# Tuning a nanobody against a TfoX N-terminal domain

The target is a TfoX N-terminal domain-containing protein from Limisphaerales.

Target sequence: MADGSFSQFVREQLDGLPGIAFRRMFGGEGLYLGETFFGILHRGRLYFKTDAASRPDYEAAGMGPFQPNARQCLPAYREVPAAVLEDAAQLSTWAMRAAQCHPQSKAKRSARRRPRR

Starting nanobody, numbered sequentially rather than by an antibody scheme: QVQLQESGGGLVQPGGSLRLSCAASGTDISESIMGWYRQAPGKERELVASIISDEDISYAESVEGRFTISRDNVKNTLYLQMNSLKPEDTAMYYCRDLDYQSWGQGTQVTVSS

Modelled complex:
């Protein structure tokens, strides 16, 4: 899907969310409910913030983490499944859950380790 | 507990420069999406600059070419270099860790014409 067409589709799907805003970020768009950042539109894909409670639902749907480039992976953000994306009510439900996410602090040593290739 | 502390604001003349700092604890900014926001009196906070990596940076149109966001992952500190300052840049500037929705206390920048 072309960048402009996909962005317009997502805007239409989320039109019913009070306080929804799209702001230019990261070579794409950031999604907000009020001041709460919850999602990323980047290169024709949609990603939502996850936490320990919500991430398994994305994984069960086979959705991978946000990879803004070949060297970087942000696993707190997961791609939204196509079935969810195509159902506006479900998409809005998942968006509201993403806005409520509370990721665990990354100050722990295990959060700083880099696996070998 | 994510904590963010901004510093480096002040009073400058138009055309001047300031470097804002945001010292972070309780988070690893190299693994977070970070941003600088500003709020002028009577206005909503607006995104000024954001960074995921050295390759994924964006700026508000009003500051592009004048402001530079950067970070020092060893010091766990985010920076905003502000050059060619204009009276319109007068605002409270906030650092934000977007992963945790955490805000700093803010640092005042005043550009006096």
């Amino acid at each position: 899907m072309a960048d402009g067409s996909f962005s317009q589709f997502v805007r239409e799907q989320l039109d019913g969310l009070p306080g929804i805003a799209f702001r230019r970020m990261f070579g794409g768009e950031g999604l907000y409910l009020g001041e709460t950042f919850f999602g990323i539109l980047h290169r024709g894909r949609l990603y939502f913030k996850t936490d320990a409670a919500s991430r398994p639902d994305y994984e069960a749907a086979g959705m991978g983490p946000f990879q803004p480039n070949a060297r970087q992976c942000l696993p707190a953000y997961r791609e939204v499944p196509a079935a969810v994306l195509e159902d506006a009510a479900q998409l809005s439900t998942w968006a509201m859950r993403a806005a409520q996410c509370h990721p665990q602090s990354k100050a722990k040593r295990s959060a700083r380790r880099r696996p070998r290739r | 507990q994510v904590q963010l502390q901004e510093s480096g604001g002040g009073l400058v003349q138009p055309g001047g420069s300031l470097r804002l700092s945001c010292a972070a604890s309780g988070t690893d900014i190299s693994e977070s999406i970070m941003g600088w926001y500003r709020q002028a009196p009577g206005k909503e906070r607006e995104l000024v600059a954001s960074i995921i990596s050295d390759e994924d940076i964006s700026y508000a149109e009003s500051v592009e070419g004048r402001f530079t966001i950067s970070r020092d992952n060893v010091k766990n500190t985010l920076y905003l270099q502000m050059n060619s300052l204009k009276p319109e840049d007068t605002a409270m500037y906030y650092c934000r860790d977007l992963d945790y929705q955490s805000w700093g206390q803010g640092t005042q920048v005043t550009v006096s014409s």

Every structure here is a prediction, and every verdict on binding comes from computation rather than measurement.

## Round 1: E55→D

E55→D, in the nanobody's CDR2, is computed to be neutral. Neither the glutamate nor the shorter aspartate keeps a steady contact with the target, so trimming this acidic side chain has little to disturb. The starting design remains the incumbent.

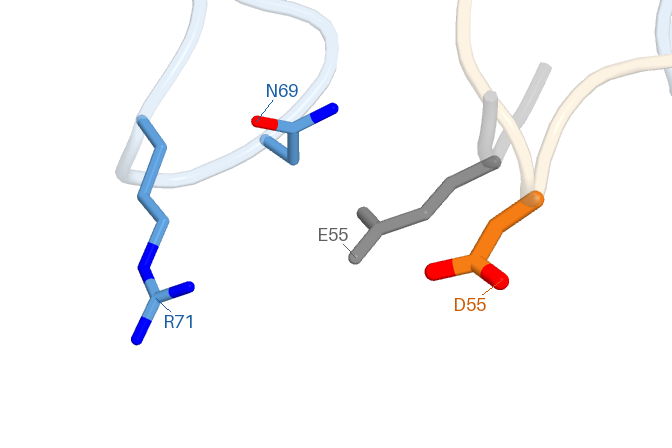
E55→D near target N69 and R71, with the old side chain in gray, the new one in orange and target residues in blue. Throughout, dashed lines are the polar contacts of just the one model drawn; the discussion ignores those that don't recur across predictions.

## Round 2: S32→Q

The CDR1 mutation S32→Q is computed to be unfavorable. Glutamine, like serine, only grazes target K106. Elsewhere, binder S53 gains a hydrogen bond to target N69, while binder D99 loses its salt bridge to K106. The extra length earns nothing locally and may unsettle its neighbors, so serine stays.

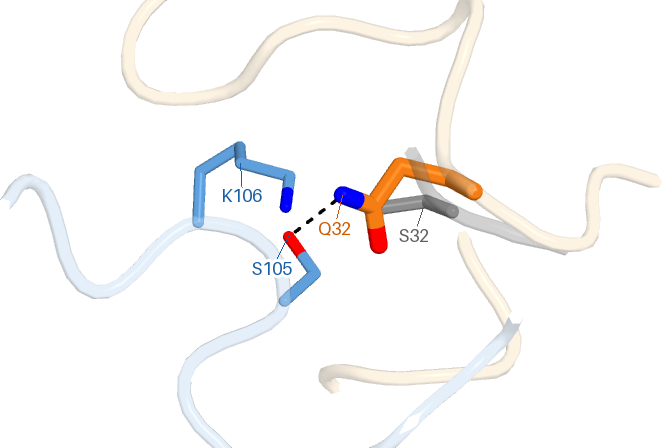
S32→Q beside target S105 and K106.

## Round 3: S30→E + L98→F

Together, S30→E + L98→F are computed to be favorable. In CDR1, a glancing contact with target Q72 becomes a backbone hydrogen bond. In CDR3, phenylalanine preserves leucine's packing on target M25 and F37 and its backbone hydrogen bond to K49.

Binder S50 and D56 gain hydrogen bonds to target F26 and H42 respectively, while binder R45 and R96 let go of target E35. An aromatic ring plausibly suits the greasy M25/F37 patch, but neither mutation can be credited alone. The pair becomes the incumbent.

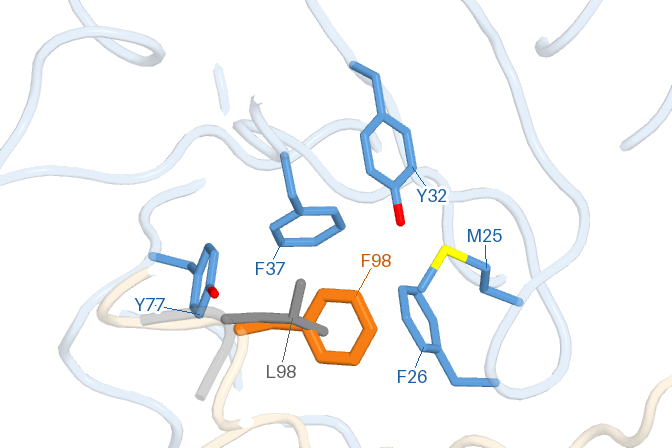
L98→F among target M25, F26, Y32, F37 and Y77.

## Round 4: F98→S

F98→S is computed to be unfavorable. Serine still touches target F37 and keeps the backbone bond to K49, but it no longer packs against M25. A small polar group probably leaves this hydrophobic patch underfilled. F98 is retained.

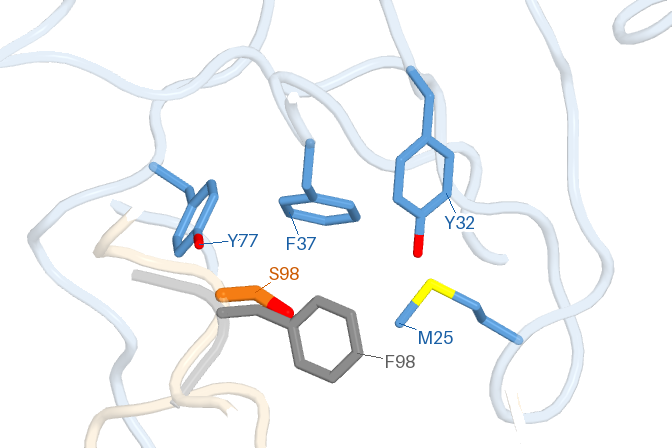
F98→S with target M25, Y32, F37 and Y77.

## Round 5: T27→V + S53→Y

The pairing T27→V + S53→Y is computed to be strongly unfavorable. In CDR2, where serine merely brushed the target, tyrosine packs on P68, Q72, C73 and L74 and hydrogen-bonds to the C73 backbone. Meanwhile, CDR1 position 27 loses its backbone bond to target K106, and binder E30 loses its bond to Q72. New packing evidently need not mean a better overall fit. Both mutations are dropped.

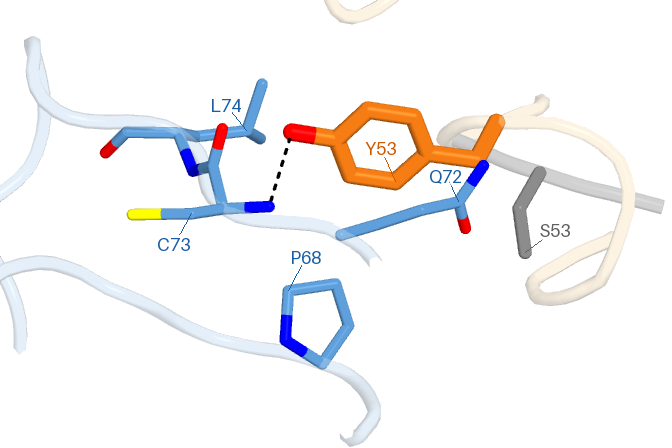
S53→Y against target P68, Q72, C73 and L74, with the old binder laid onto the new pose.

## Round 6: D28→K + E31→Y

D28→K + E31→Y, both in CDR1, are computed to be highly unfavorable. D28 formed a salt bridge with target K108, while E31 formed one with R109 and packed on P75. The lysine finds no steady partner, and the tyrosine only skims C73, L74 and P75. Making the loop more positive beside a basic stretch of target is a likely problem, though the blame cannot be divided. The incumbent stands.

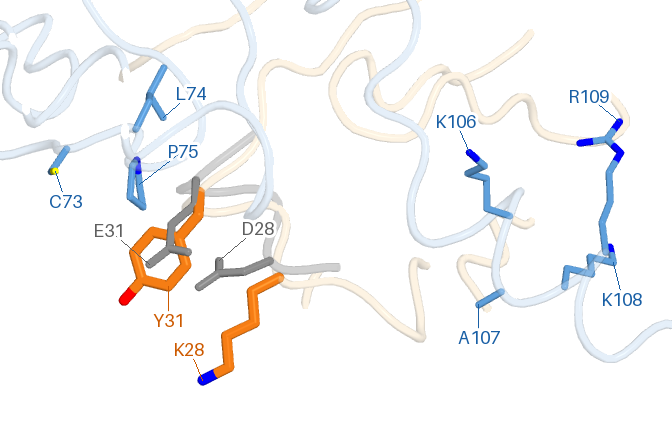
D28→K + E31→Y near target C73, L74, P75 and K106 through R109.

## Round 7: S32→Y

S32→Y is computed to be very unfavorable. Serine hardly touched target L74, whereas tyrosine packs on A76, P103 and Q104 and hydrogen-bonds to Q104. The whole pose shifts, and CDR1 loses bonds to target K106 and K108. With glutamine also faring worse, position 32 seems to have little room for growth. Serine stays.

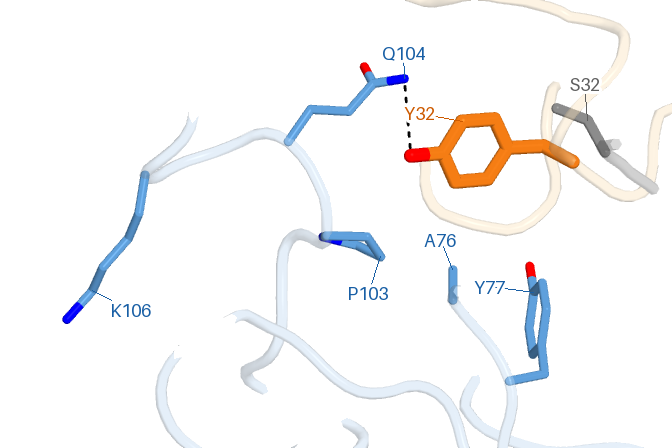
S32→Y among target A76, Y77, P103, Q104 and K106.

## Round 8: S58→V

In CDR2, S58→V is computed to be unfavorable. Serine packed on target M25 and hydrogen-bonded to the F26 backbone. Valine spreads its packing across R24, M25 and F26, but its side chain cannot hydrogen-bond. The exposed target backbone here may need a polar partner, and the mutation is discarded.

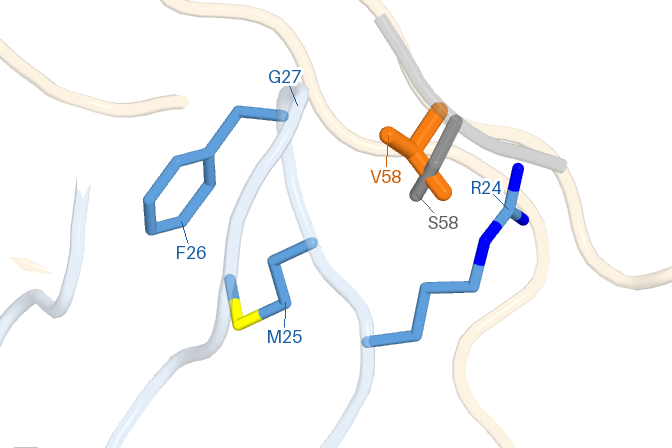
S58→V alongside target R24, M25, F26 and G27.

## Round 9: E55→Y + D99→K

The combination E55→Y + D99→K is computed to be sharply unfavorable. No reliable binding arrangement emerges, so there are no new contacts to read. Previously, E55 only brushed target N69, while D99 in CDR3 hydrogen-bonded to target K49 and Y77. A lysine near K49 and K106 could be repelled, but the tyrosine might also be responsible. Neither is kept.

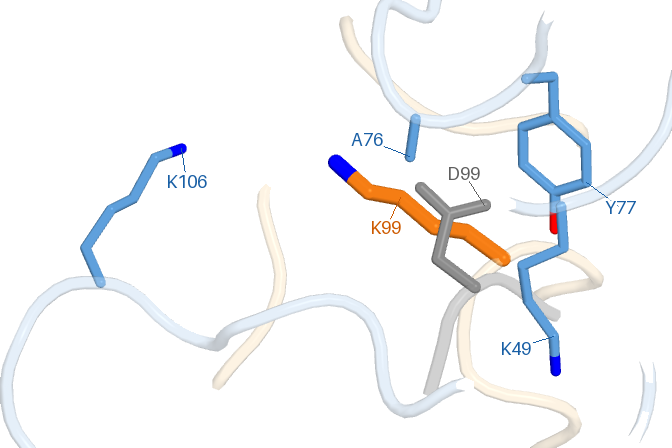
D99→K with target K49, A76, Y77 and K106.

## Round 10: Q101→N

Shortening a CDR3 amide with Q101→N is computed to be about neutral. Glutamine's hydrogen bond to the target F37 backbone gives way to faint contacts with T36, F37 and K49. Binder R96 regains a bond to the target E35 backbone, which may compensate. The incumbent keeps Q101.

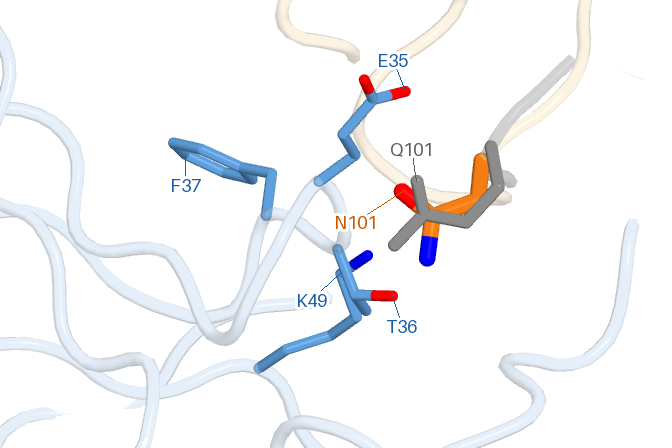
Q101→N near target E35, T36, F37 and K49.

## Round 11: S53→Y

On its own, S53→Y is computed to be strongly unfavorable. The ring packs on target P68 and Q72, while CDR1 again loses its bonds to K106 and K108. This mutation is therefore enough to produce a setback like that of round 5, perhaps because its bulk changes how the nanobody seats. S53 stays.

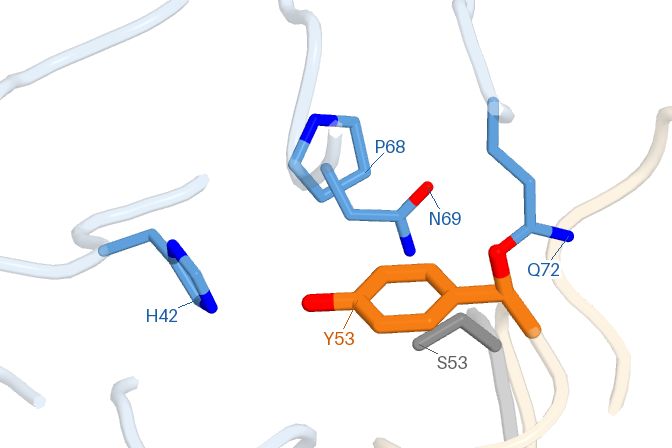
S53→Y beside target H42, P68, N69 and Q72.

## Round 12: I57→V + F98→I

I57→V + F98→I are computed to be unfavorable as a pair. CDR2 position 57 only grazes target F26 and G27 either way. Isoleucine at 98 still packs on target M25 and F37 but loses the backbone bond to K49. Branching close to the backbone may fit poorly there, although the valine's role is not separated out. Both are set aside.

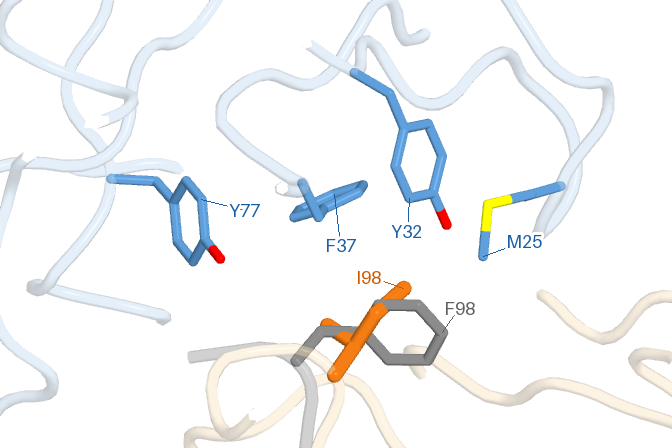
F98→I with target M25, Y32, F37 and Y77.

## Round 13: D28→S

For D28→S, the effect is computed to be negligible. The salt bridge to target K108 disappears, as do the backbone bonds from binder G26 and T27 to target K106. These contacts appear dispensable, so their loss alone probably does not explain the earlier setbacks. The incumbent retains D28.

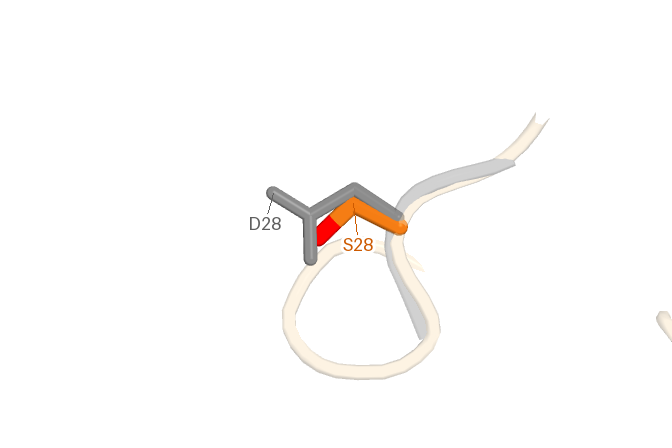
D28→S with the old binder laid onto the new pose and no target residue close enough to draw.

## Round 14: S58→E

S58→E is computed to be favorable. Like valine, glutamate packs along target R24, M25 and F26, but it also hydrogen-bonds to the G27 backbone, replacing serine's bond to F26. It seems to combine reach with a polar tip, and its charge should suit the nearby arginine. E58 joins the incumbent.

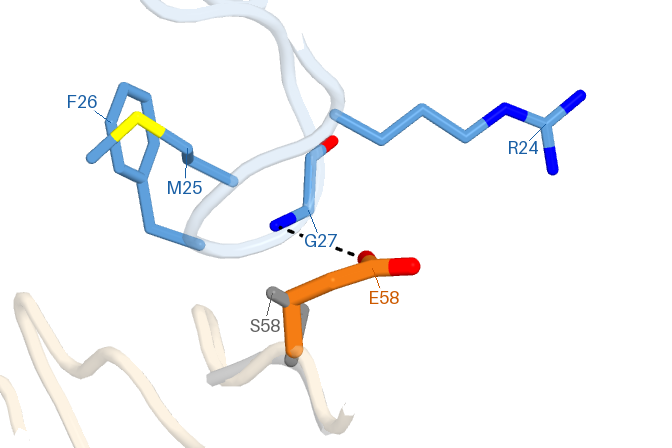
S58→E alongside target R24, M25, F26 and G27.

## Round 15: D56→N

The CDR2 mutation D56→N is computed to be strongly unfavorable. Aspartate packed on and hydrogen-bonded to target H42 and formed a salt bridge with R43. Asparagine manages only light contact with F26, H42, P68 and N69. Since the side chains are almost the same size, the negative charge is probably what matters. D56 stays.

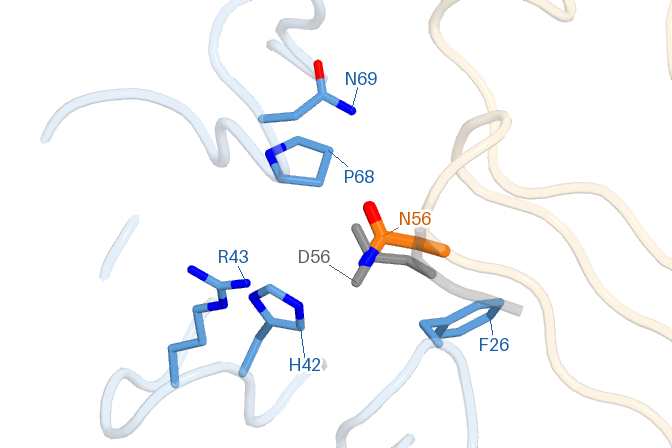
D56→N among target F26, H42, R43, P68 and N69.

## Round 16: E30→D

Back in CDR1, E30→D is computed to be essentially neutral. Both residues bond to target Q72 through the binder's backbone, which may explain why side-chain length matters little. E30 is retained.

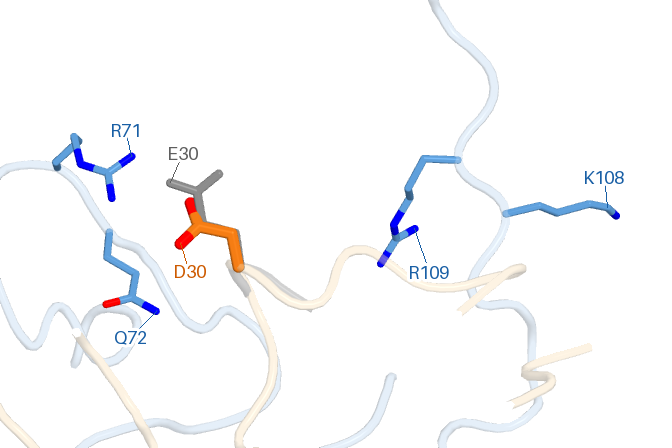
E30→D near target R71, Q72, K108 and R109.

## Round 17: D99→L

D99→L is computed to be favorable. Aspartate had a hydrogen bond to target Y77 and a salt bridge to K106. Leucine gives these up, packs against K49, A76, Y77 and P103, and makes a backbone bond to K49. Binder E31 takes over the K106 salt bridge.

Despite its lysines, this site offers considerable nonpolar surface, which leucine probably covers without the cost of stripping water from a charge. L99 enters the incumbent.

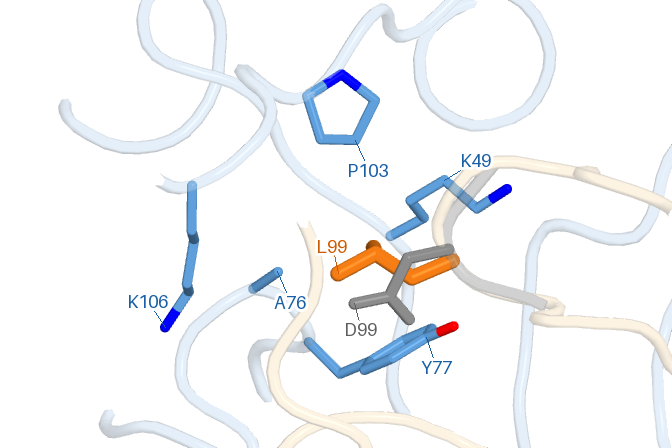
D99→L among target K49, A76, Y77, P103 and K106.

## Round 18: L99→V + Y100→K

In CDR3, L99→V + Y100→K are computed to be very unfavorable. Valine retains only the packing on target Y77, and positions 98 and 99 lose their backbone bonds to K49. Tyrosine had lain across target P103, Q104 and S105, bonding to the Q104 backbone, but lysine scarcely touches that stretch. Either loss could matter, and neither mutation is carried forward.

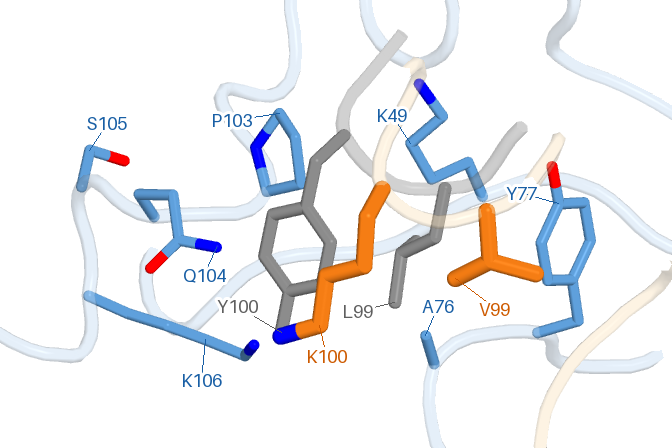
L99→V + Y100→K with target K49, A76, Y77 and P103 through K106.

## Round 19: F98→A

F98→A is computed to be strongly unfavorable. Like serine, alanine keeps contact with target F37 and K49 but cannot reach M25. Binder L47, D56 and E58 also lose packing contacts. Being nonpolar is apparently not enough, and this position needs bulk too. F98 stays.

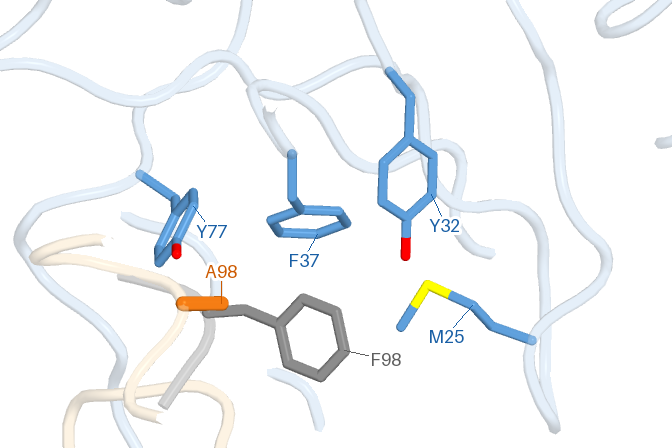
F98→A with target M25, Y32, F37 and Y77.

## What this target wants

The best design is the round 17 incumbent, carrying S30→E + S58→E + L98→F + D99→L. It is predicted to bind far better than the start, with a confidently modelled interface.

Final sequence: QVQLQESGGGLVQPGGSLRLSCAASGTDIEESIMGWYRQAPGKERELVASIISDEDIEYAESVEGRFTISRDNVKNTLYLQMNSLKPEDTAMYYCRDFLYQSWGQGTQVTVSS

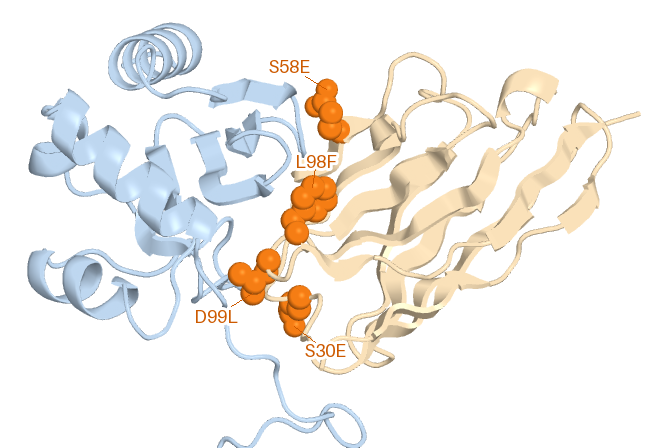
The final complex, with the target pale blue, the binder pale orange and side chains that differ from the start as orange spheres.

The predictions favor a hydrophobic center. A large residue at binder position 98, ideally phenylalanine among those tried, covers target M25 and F37. Leucine at 99 fits against target A76, Y77 and P103, and both positions make backbone bonds to K49. Binder Y100 extends the contact along target P103 to S105. Binder I33, L47 and I52 add packing around target M25 and F26, though they were never varied.

Around that center, the predictions favor well-placed acids. Binder D56 pairs with target H42 and R43. Binder E58 bonds to the target G27 backbone and, in the final model, forms a salt bridge with R24. Binder E31 meets target K106, although it was never tested alone. Conservative changes at binder positions 30, 55 and 101 are tolerated, as is serine at 28.

The predictions argue against enlarging binder S32, putting tyrosine at 53, shrinking 98, neutralizing 56 or placing valine at 58. Every variant that introduced a lysine also fared much worse, always alongside another mutation, so adding positive charge near the target's basic residues deserves caution.